Design review of a minibinder against a Bacillaceae nucleoside deaminase

The site on this Bacillaceae nucleoside deaminase posed a problem of mixed chemistry. A helix and a neighboring strand presented tryptophan, isoleucine, methionine, tyrosine and valine side chains among lysines, aspartates and polar amides. A binder had to cover the nonpolar surface while leaving the charged groups either a partner or access to water.

Target sequence: MAEEHQKWMEICVQMAEDNVKAGQLPFAAIVVKEGEAAAYGVNDGKAVYDPTAHGEIRAIQKAGAKLQTTDLSGCVLYTNCEPCPMCLGAVYWSGIKEVHYGLSIEQQAEFDTYPKEMYEEFQLPPEKRKVHRNDWSGSVNGKVPFQKIKQD

Starting binder sequence: SYLEEAIELKKKYDKGDLDDKDAAKLIVLVEALANEQAKRERKGETDKKLDKKVKKVIKEGEEVLEEYLS

The two are predicted to dock like this:
Amino acid sequence: MAEEHQKWMEICVQMAEDNVKAGQLPFAAIVVKEGEAAAYGVNDGKAVYDPTAHGEIRAIQKAGAKLQTTDLSGCVLYTNCEPCPMCLGAVYWSGIKEVHYGLSIEQQAEFDTYPKEMYEEFQLPPEKRKVHRNDWSGSVNGKVPFQKIKQD
Amino acid sequence: SYLEEAIELKKKYDKGDLDDKDAAKLIVLVEALANEQAKRERKGETDKKLDKKVKKVIKEGEEVLEEYLS
């Protein structure tokens, strides 16, 4: 078990390094099911102009497509860097409950402080955050789509 | 080159010798080739002969990965 996790973690770090050599950011991830890789993902956001194309997001998307399910609760995620808040949200939505990483958010801050700053930002009261939220629930009926599902 | 490396990993797969580390490398190579091709197309810097070869190697690499993961 520890030997298997070590193997996947070493592969992730190497993938991230190779990704940098290919002109992309140093991020990679692998989704594993029952000891076998279900999907590999690298950060390719520069190439496809996608600010959400993190290695974890790519790996989760591909694993869902491969396994033909949105429920990845039996899978393990290996990633070279601790997931940022976006990727952690994706982990939660996928049902994955086990994540292994090789560099913590705090350690990563030596190279890139943004993931740490984002975690700190989400702890602030909404009115102090950089992204302003505007509530239109008093003038539009957001329940209608949800009510449509219940009718069927 | 990325092209040559991807071709070599395809050969390794055909011999039944591809492992998890190789598959991970192939992913990176296929993505790199696809990104370089897309960049050339956006800039209008295409080469008909190179483009055809690159697209073939990408397709073959993707097929290897699909089979390896199945």
């Amino acid at each position: 078990m520890a030997e298997e996790h070590q193997k996947w973690m070493e592969i992730c770090v190497q993938m991230a390094e190779d990704n940098v050599k290919a002109g992309q950011l140093p991020f990679a991830a692998i989704v594993v099911k029952e000891g076998e890789a279900a999907a590999y993902g690298v950060n390719d956001g520069k190439a496809v102009y996608d600010p959400t194309a993190h290695g974890e997001i790519r790996a989760i998307q591909k694993a869902g497509a491969k396994l033909q399910t949105t429920d990845l609760s039996g899978c393990v995620l290996y990633t070279n860097c601790e997931p940022c808040p976006m990727c952690l949200g994706a982990v939660y939505w996928s049902g994955i409950k086990e994540v292994h990483y090789g560099l913590s958010i705090e350690q990563q801050a030596e190279f890139d402080t943004y993931p740490k700053e984002m975690y700190e930002e989400f702890q602030l009261p909404p009115e102090k955050r950089k992204v302003h939220r505007n509530d239109w629930s008093g003038s539009v009926n957001g329940k209608v789509p949800f009510q449509k599902i219940k009718q069927d | 080159s990325y092209l040559e490396e991807a071709i070599e990993l395809k050969k390794k797969y055909d011999k039944g010798d591809l492992d998890d580390k190789d598959a991970a490398k192939l992913i990176v190579l296929v993505e790199a080739l696809a990104n370089e091709q897309a960049k050339r197309e956006r800039k209008g810097e295409t080469d008909k002969k190179l483009d055809k070869k690159v697209k073939k190697v990408i397709k073959e690499g993707e097929e290897v990965l699909e089979e390896y993961l199945s």

Every structure and every effect on binding described here came from computation, and none was measured in an experiment.

The starting binder had 70 residues in three helices and met the target mainly through helix 2. There, binder D20 formed a salt bridge with target K7, binder A23, A24 and I27 gathered around target Y40, and binder A24 and V28 lay against target M15. Farther along, binder E31 paired with target K62, and binder N35 and R42 reached the target loop residue Y49 and its neighborhood, N35 by way of target A47. Helix 1 placed Y2 against target A22, and helix 3 placed L69 against target A37 and Y40. Each round modified the working design, meaning the best design so far, and substitutions were carried forward only when they improved predicted binding.

In round 1, the E63K variant was built from the starting design, and it was predicted to bind neither more strongly nor more weakly. Position 63 on helix 3 had no stable contact with the target as glutamate or as lysine, which probably explained why the charge reversal mattered so little.

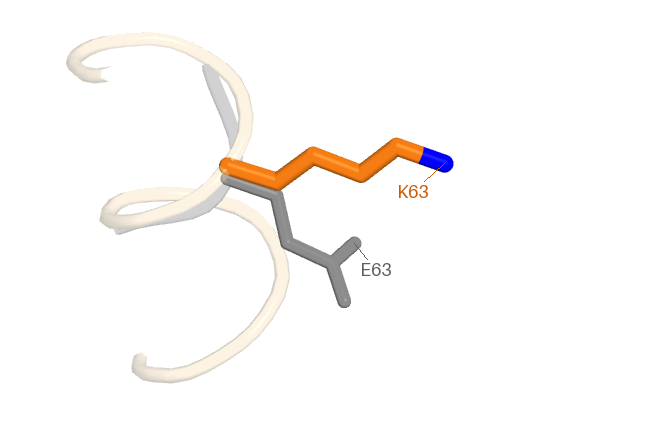
E63K, with no target residue near enough to draw; close-ups show the old side chain in gray, the new one in orange and any target residues in blue. Only one of the repeated predictions is pictured each time, with dashes for its possible hydrogen bonds; the text counts only contacts that most of the models share.

Calculations in round 2 indicated that K21E was neutral toward complex formation. On helix 2, the binder's lysine had grazed target I11, and the glutamate grazed target Q14 and D18 instead. Elsewhere, binder A24 and K25 picked up contacts with target Q14 and D18, while binder Y2 lost a hydrogen bond and binder A23 left target Y40. The gains and losses may have balanced.

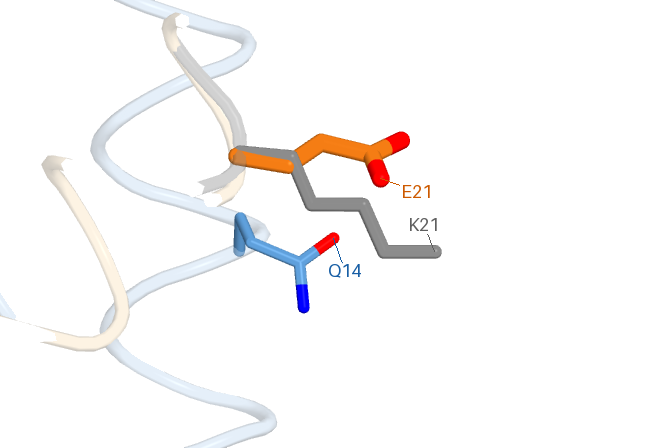
K21E beside target Q14, with the old binder superimposed on the new pose.

With V28L/E31M in round 3, the predicted hold on the target loosened sharply. On helix 2, V28 had rested against target M15 and D18, while E31 had lain on target V42 and paired with target K62, albeit near the like charge of target D44. The variant could not be placed on the target reliably. Crowding by leucine and loss of the salt bridge were both plausible causes, but their effects could not be separated.

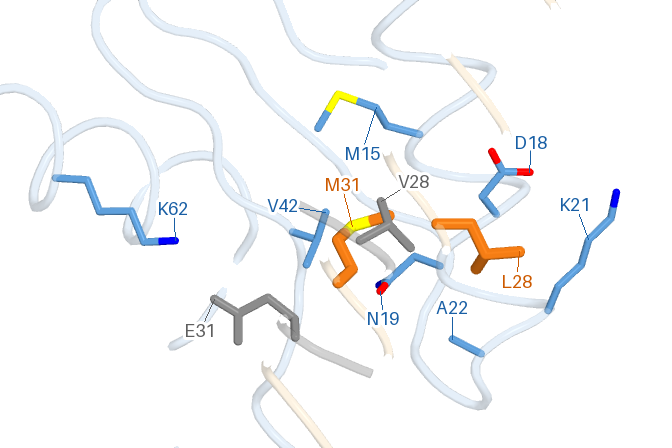
V28L/E31M among target residues including M15, D18, V42 and K62.

In round 4, variant V28T behaved in the model as a compromised binder. Threonine is close to valine in shape, and it kept the contacts with target M15 and D18, although binder Y2 and D20 lost some packing elsewhere. The substitution exchanged a methyl group for a hydroxyl, so the likely cost was taking a polar group out of water to sit against methionine.

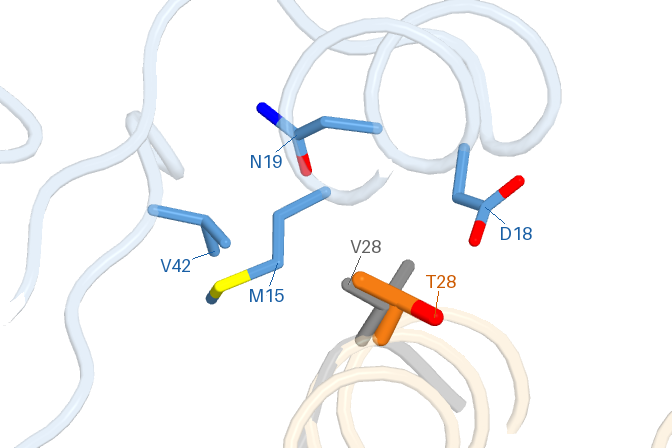
V28T with target M15, D18, N19 and V42.

Round 5 introduced A24L into the working design and gave a much weaker predicted binder. The alanine on helix 2 had fitted against target M15 and Y40, whereas leucine left no dependable model of the complex. This suggested that the helix approached the target too closely here to accommodate three more carbons.

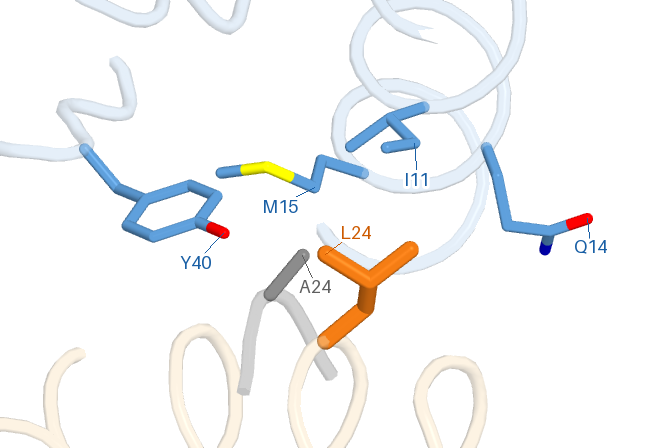
A24L with target I11, Q14, M15 and Y40.

The calculations for round 6 showed K56E to be neutral toward complex formation. Neither side chain engaged the target from this position on helix 3, so there was apparently no interaction for the reversed charge to disturb.

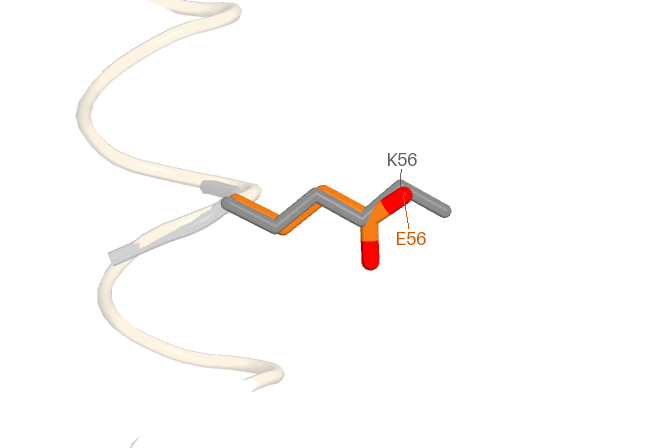
K56E, with no target residue close enough to be shown.

With L69F in round 7, the binder's predicted hold tightened. Near the end of helix 3, leucine had touched target A37 and Y40 and made a backbone hydrogen bond to target K66. Phenylalanine kept target Y40 but otherwise lay against target W8 and I11, a nonpolar, partly aromatic patch that plausibly suited a broad, flat ring. Binder K21 and A24 also gained contact with target Q14, and binder K25 gained a backbone hydrogen bond to target D18, while binder Y2 and D20 gave up some contacts. L69F entered the working design.

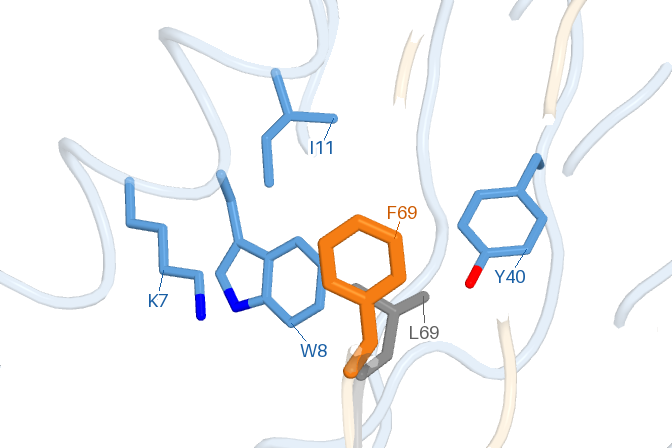
L69F with target K7, W8, I11 and Y40, the old binder overlaid on the new pose.

In round 8, variant A34K/L65I behaved computationally as an improved binder. Position 34 on helix 2 had no lasting target contact before or after. On helix 3, L65 had only brushed target Y40, and isoleucine settled against it. Better packing from the beta-branched side chain was a reasonable explanation, but neither substitution was tested alone. Both were carried forward with L69F.

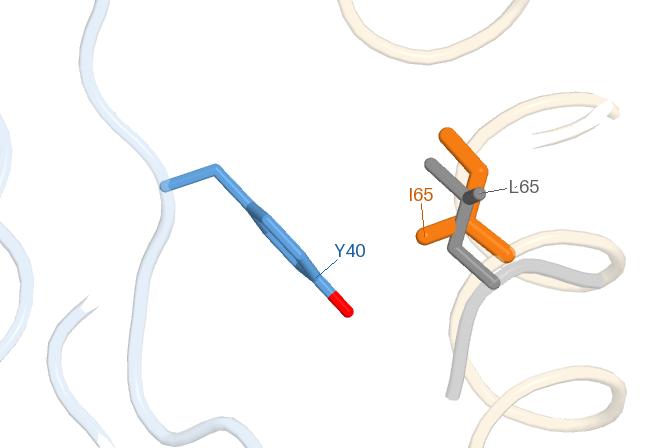
L65I beside target Y40.

The I27Y/R42W variant of round 9 was built from this new working design, and it was predicted to be by far the weaker binder. On helix 2, I27 had contacted target M15 and Y40. Tyrosine kept both, reached target G41 and V42, and hydrogen-bonded to target K62. Tryptophan at binder position 42 lost the arginine's light touch on target A47 and Y49. The binder also moved, giving up the contacts with target Q14 and D18 gained in round 7. The bulky tyrosine may have won its local contacts at the expense of the overall fit, though R42W could have contributed.

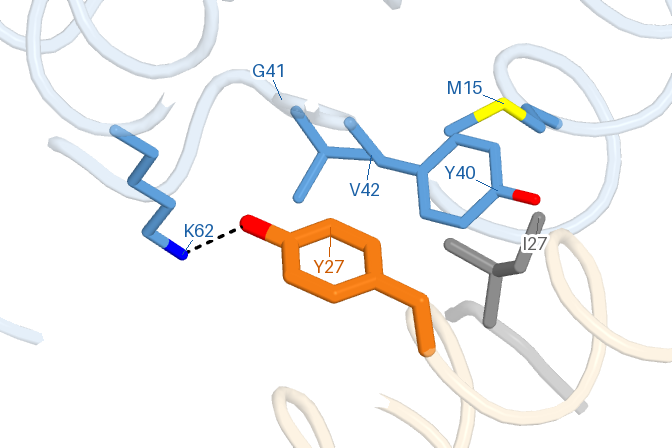
I27Y with target M15, Y40, G41, V42 and K62.

In round 10, the calculations indicated that D20H disfavored complex formation. The aspartate at the start of helix 2 by then made only marginal contact with target K7, and histidine lay more fully against that lysine. The contacts alone did not explain the loss, although removing a negative charge near a lysine may have cost some attraction.

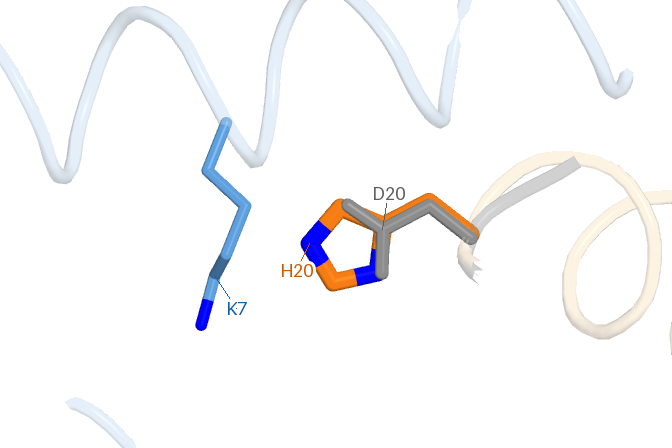
D20H beside target K7.

With the reversion F69L in round 11, the modelled hold loosened greatly. Leucine left target W8 and I11 and returned to target A37 and K66, still touching target Y40. The binder shifted, recovering starting contacts such as the salt bridge from its D20 to target K7, while its K21 and A24 parted from target Q14. Together with round 7, this suggested that the phenyl ring helped determine how the whole binder sat.

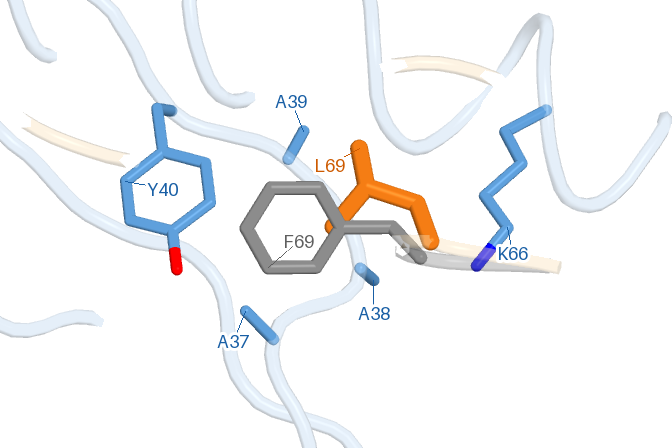
F69L with target A37, A38, A39, Y40 and K66, the old binder superimposed on the new pose.

In round 12, variant E63K behaved in the calculations as a binder equivalent to the working design. As in round 1, neither residue made a persistent contact with the target, despite the substitutions since adopted nearby on helix 3.

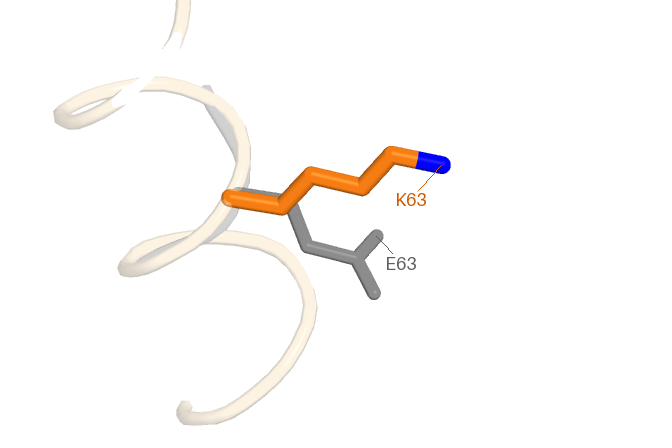
E63K, with no target residue within drawing range.

Round 13 made the D19N variant of the working design, and its predicted binding was neither stronger nor weaker. This residue sat in the loop before helix 2 and formed no regular target contact as an acid or an amide. Its charge appeared dispensable, and the working design stayed as it was.

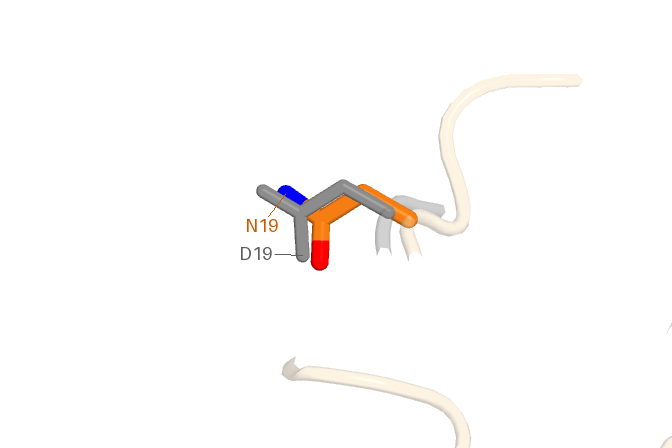
D19N, with no target residue near enough to appear.

Calculations in round 14 indicated that I27V disfavored complex formation. Valine touched the same target residues as isoleucine, M15 and Y40. Since it kept the beta branch and lacked only one carbon, it probably filled the space between them less completely.

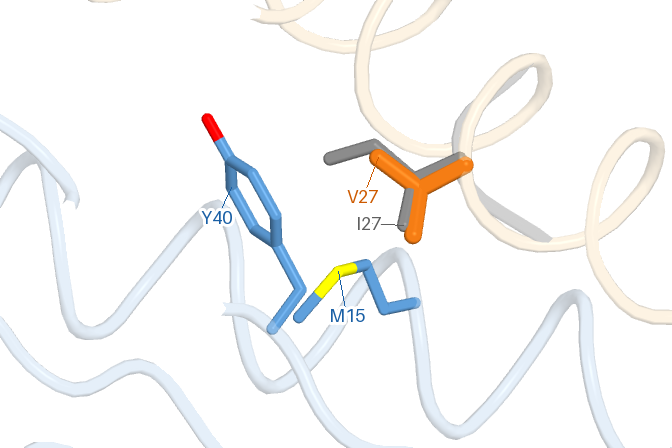
I27V with target M15 and Y40.

With Y2D/F69N in round 15, the computed hold on the target loosened. Binder Y2 had rested on target A22 and hydrogen-bonded to its backbone, and aspartate did neither. Asparagine at binder position 69 abandoned target W8, I11 and Y40 for target E36 and the backbone of target A37. The binder again shifted and lost contacts with target Q14 and D18. That movement resembled the earlier removal of the phenyl ring, but the penalty could not be divided between the two substitutions.

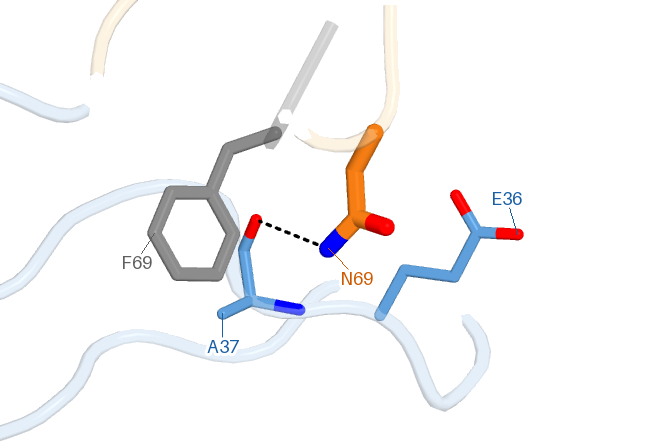
F69N with target E36 and A37, the old binder overlaid on the new pose.

In round 16, variant A32V behaved as an improved binder in the predictions. The alanine on helix 2 had made no consistent target contact, whereas valine just reached target A22, and binder N35 gained packing against target V48. A little more nonpolar bulk at the edge of the interface may have helped seat this part of the helix. A32V joined the working design.

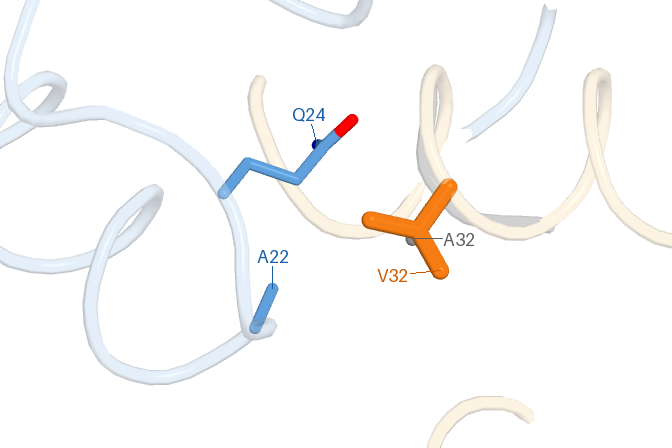
A32V with target A22 and Q24.

In round 17, A24L was built on the updated working design, and the variant was predicted to bind far more weakly. The alanine now lay against target Q14, yet leucine once more left the binder without a trustworthy placement. The same result in two backgrounds strengthened the inference that this position had little spare room.

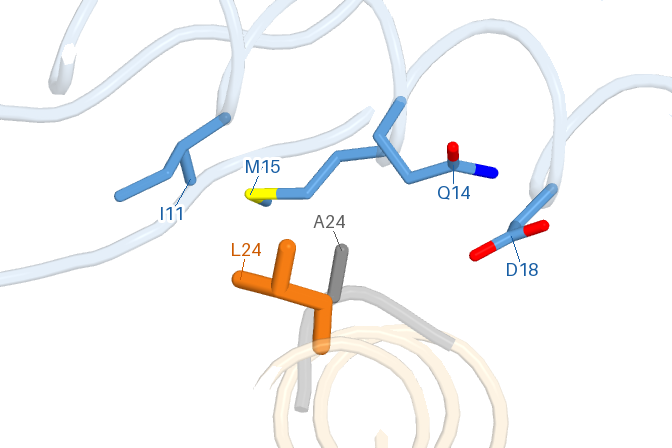
A24L with target I11, Q14, M15 and D18.

The round 18 calculations indicated that I27A/R42P strongly disfavored complex formation. Alanine at binder position 27 kept target M15 but lost target Y40, and proline lost the arginine's glancing contacts with target A47 and Y49. Binder K34 also came near the like charge of target K62, and binder Y2 lost its packing on target A22, although binder K39 gained a hydrogen bond. Reduced packing would agree with I27V, but proline can also disrupt a helix, so either substitution could have been responsible.

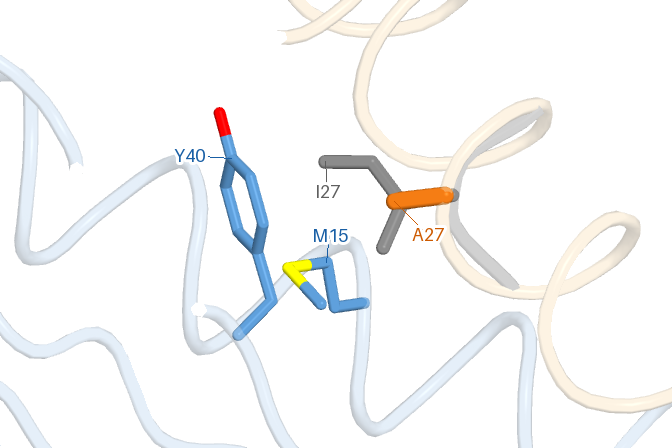
I27A with target M15 and Y40.

With K25N in round 19, the predicted hold was essentially unchanged. Both residues on helix 2 lay against target D18 and made a backbone hydrogen bond to it. An interaction through the main chain would be expected to tolerate such an exchange. The substitution was not kept.

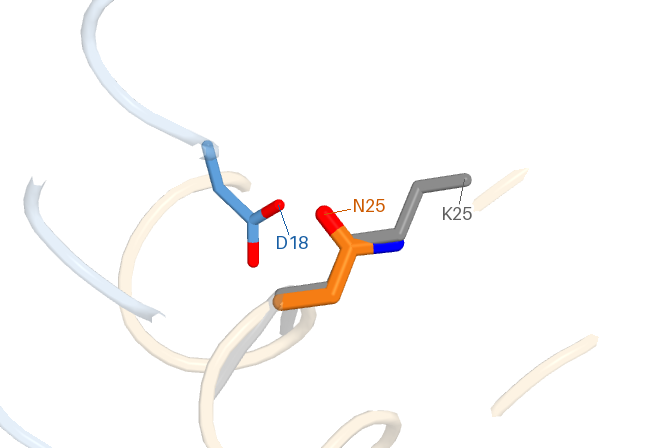
K25N beside target D18.

The best design overall was the working design from round 16, which carried A32V/A34K/L65I/L69F. It was predicted to bind far better than the starting design, and its interface was modelled with confidence.

Final binder sequence: SYLEEAIELKKKYDKGDLDDKDAAKLIVLVEVLKNEQAKRERKGETDKKLDKKVKKVIKEGEEVIEEYFS

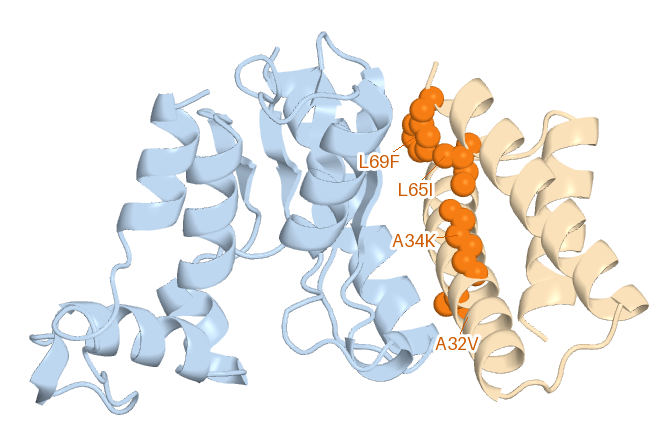
The final complex, with the target in pale blue, the binder in pale orange and the side chains that differ from the start as orange spheres.

The predictions favored a binder that covered target W8, I11, M15 and Y40 with closely fitted nonpolar side chains. The clearest preference was for phenylalanine at binder position 69, against target W8, I11 and Y40. On helix 2, the favored residues were a small alanine at 24, isoleucine at 27 across target M15 and Y40, nonpolar valine at 28 against target M15 and D18, and valine at 32 near target A22. Binder I65 on target Y40 was favored together with binder K34. Around this core, aspartate was preferred to histidine at binder position 20, and the salt bridge from binder E31 to target K62 and the contact of binder Y2 with target A22 seemed worth preserving, although neither residue was changed alone.

The predictions argued against bulk at binder position 24, a shorter side chain at 27, a hydroxyl at 28 and loss of the ring at 69, as well as the pairs V28L/E31M, I27Y/R42W and I27A/R42P. The charge changes tried at binder positions 19, 21, 25, 56 and 63 left predicted binding about the same, making those the most promising places to adjust surface charge.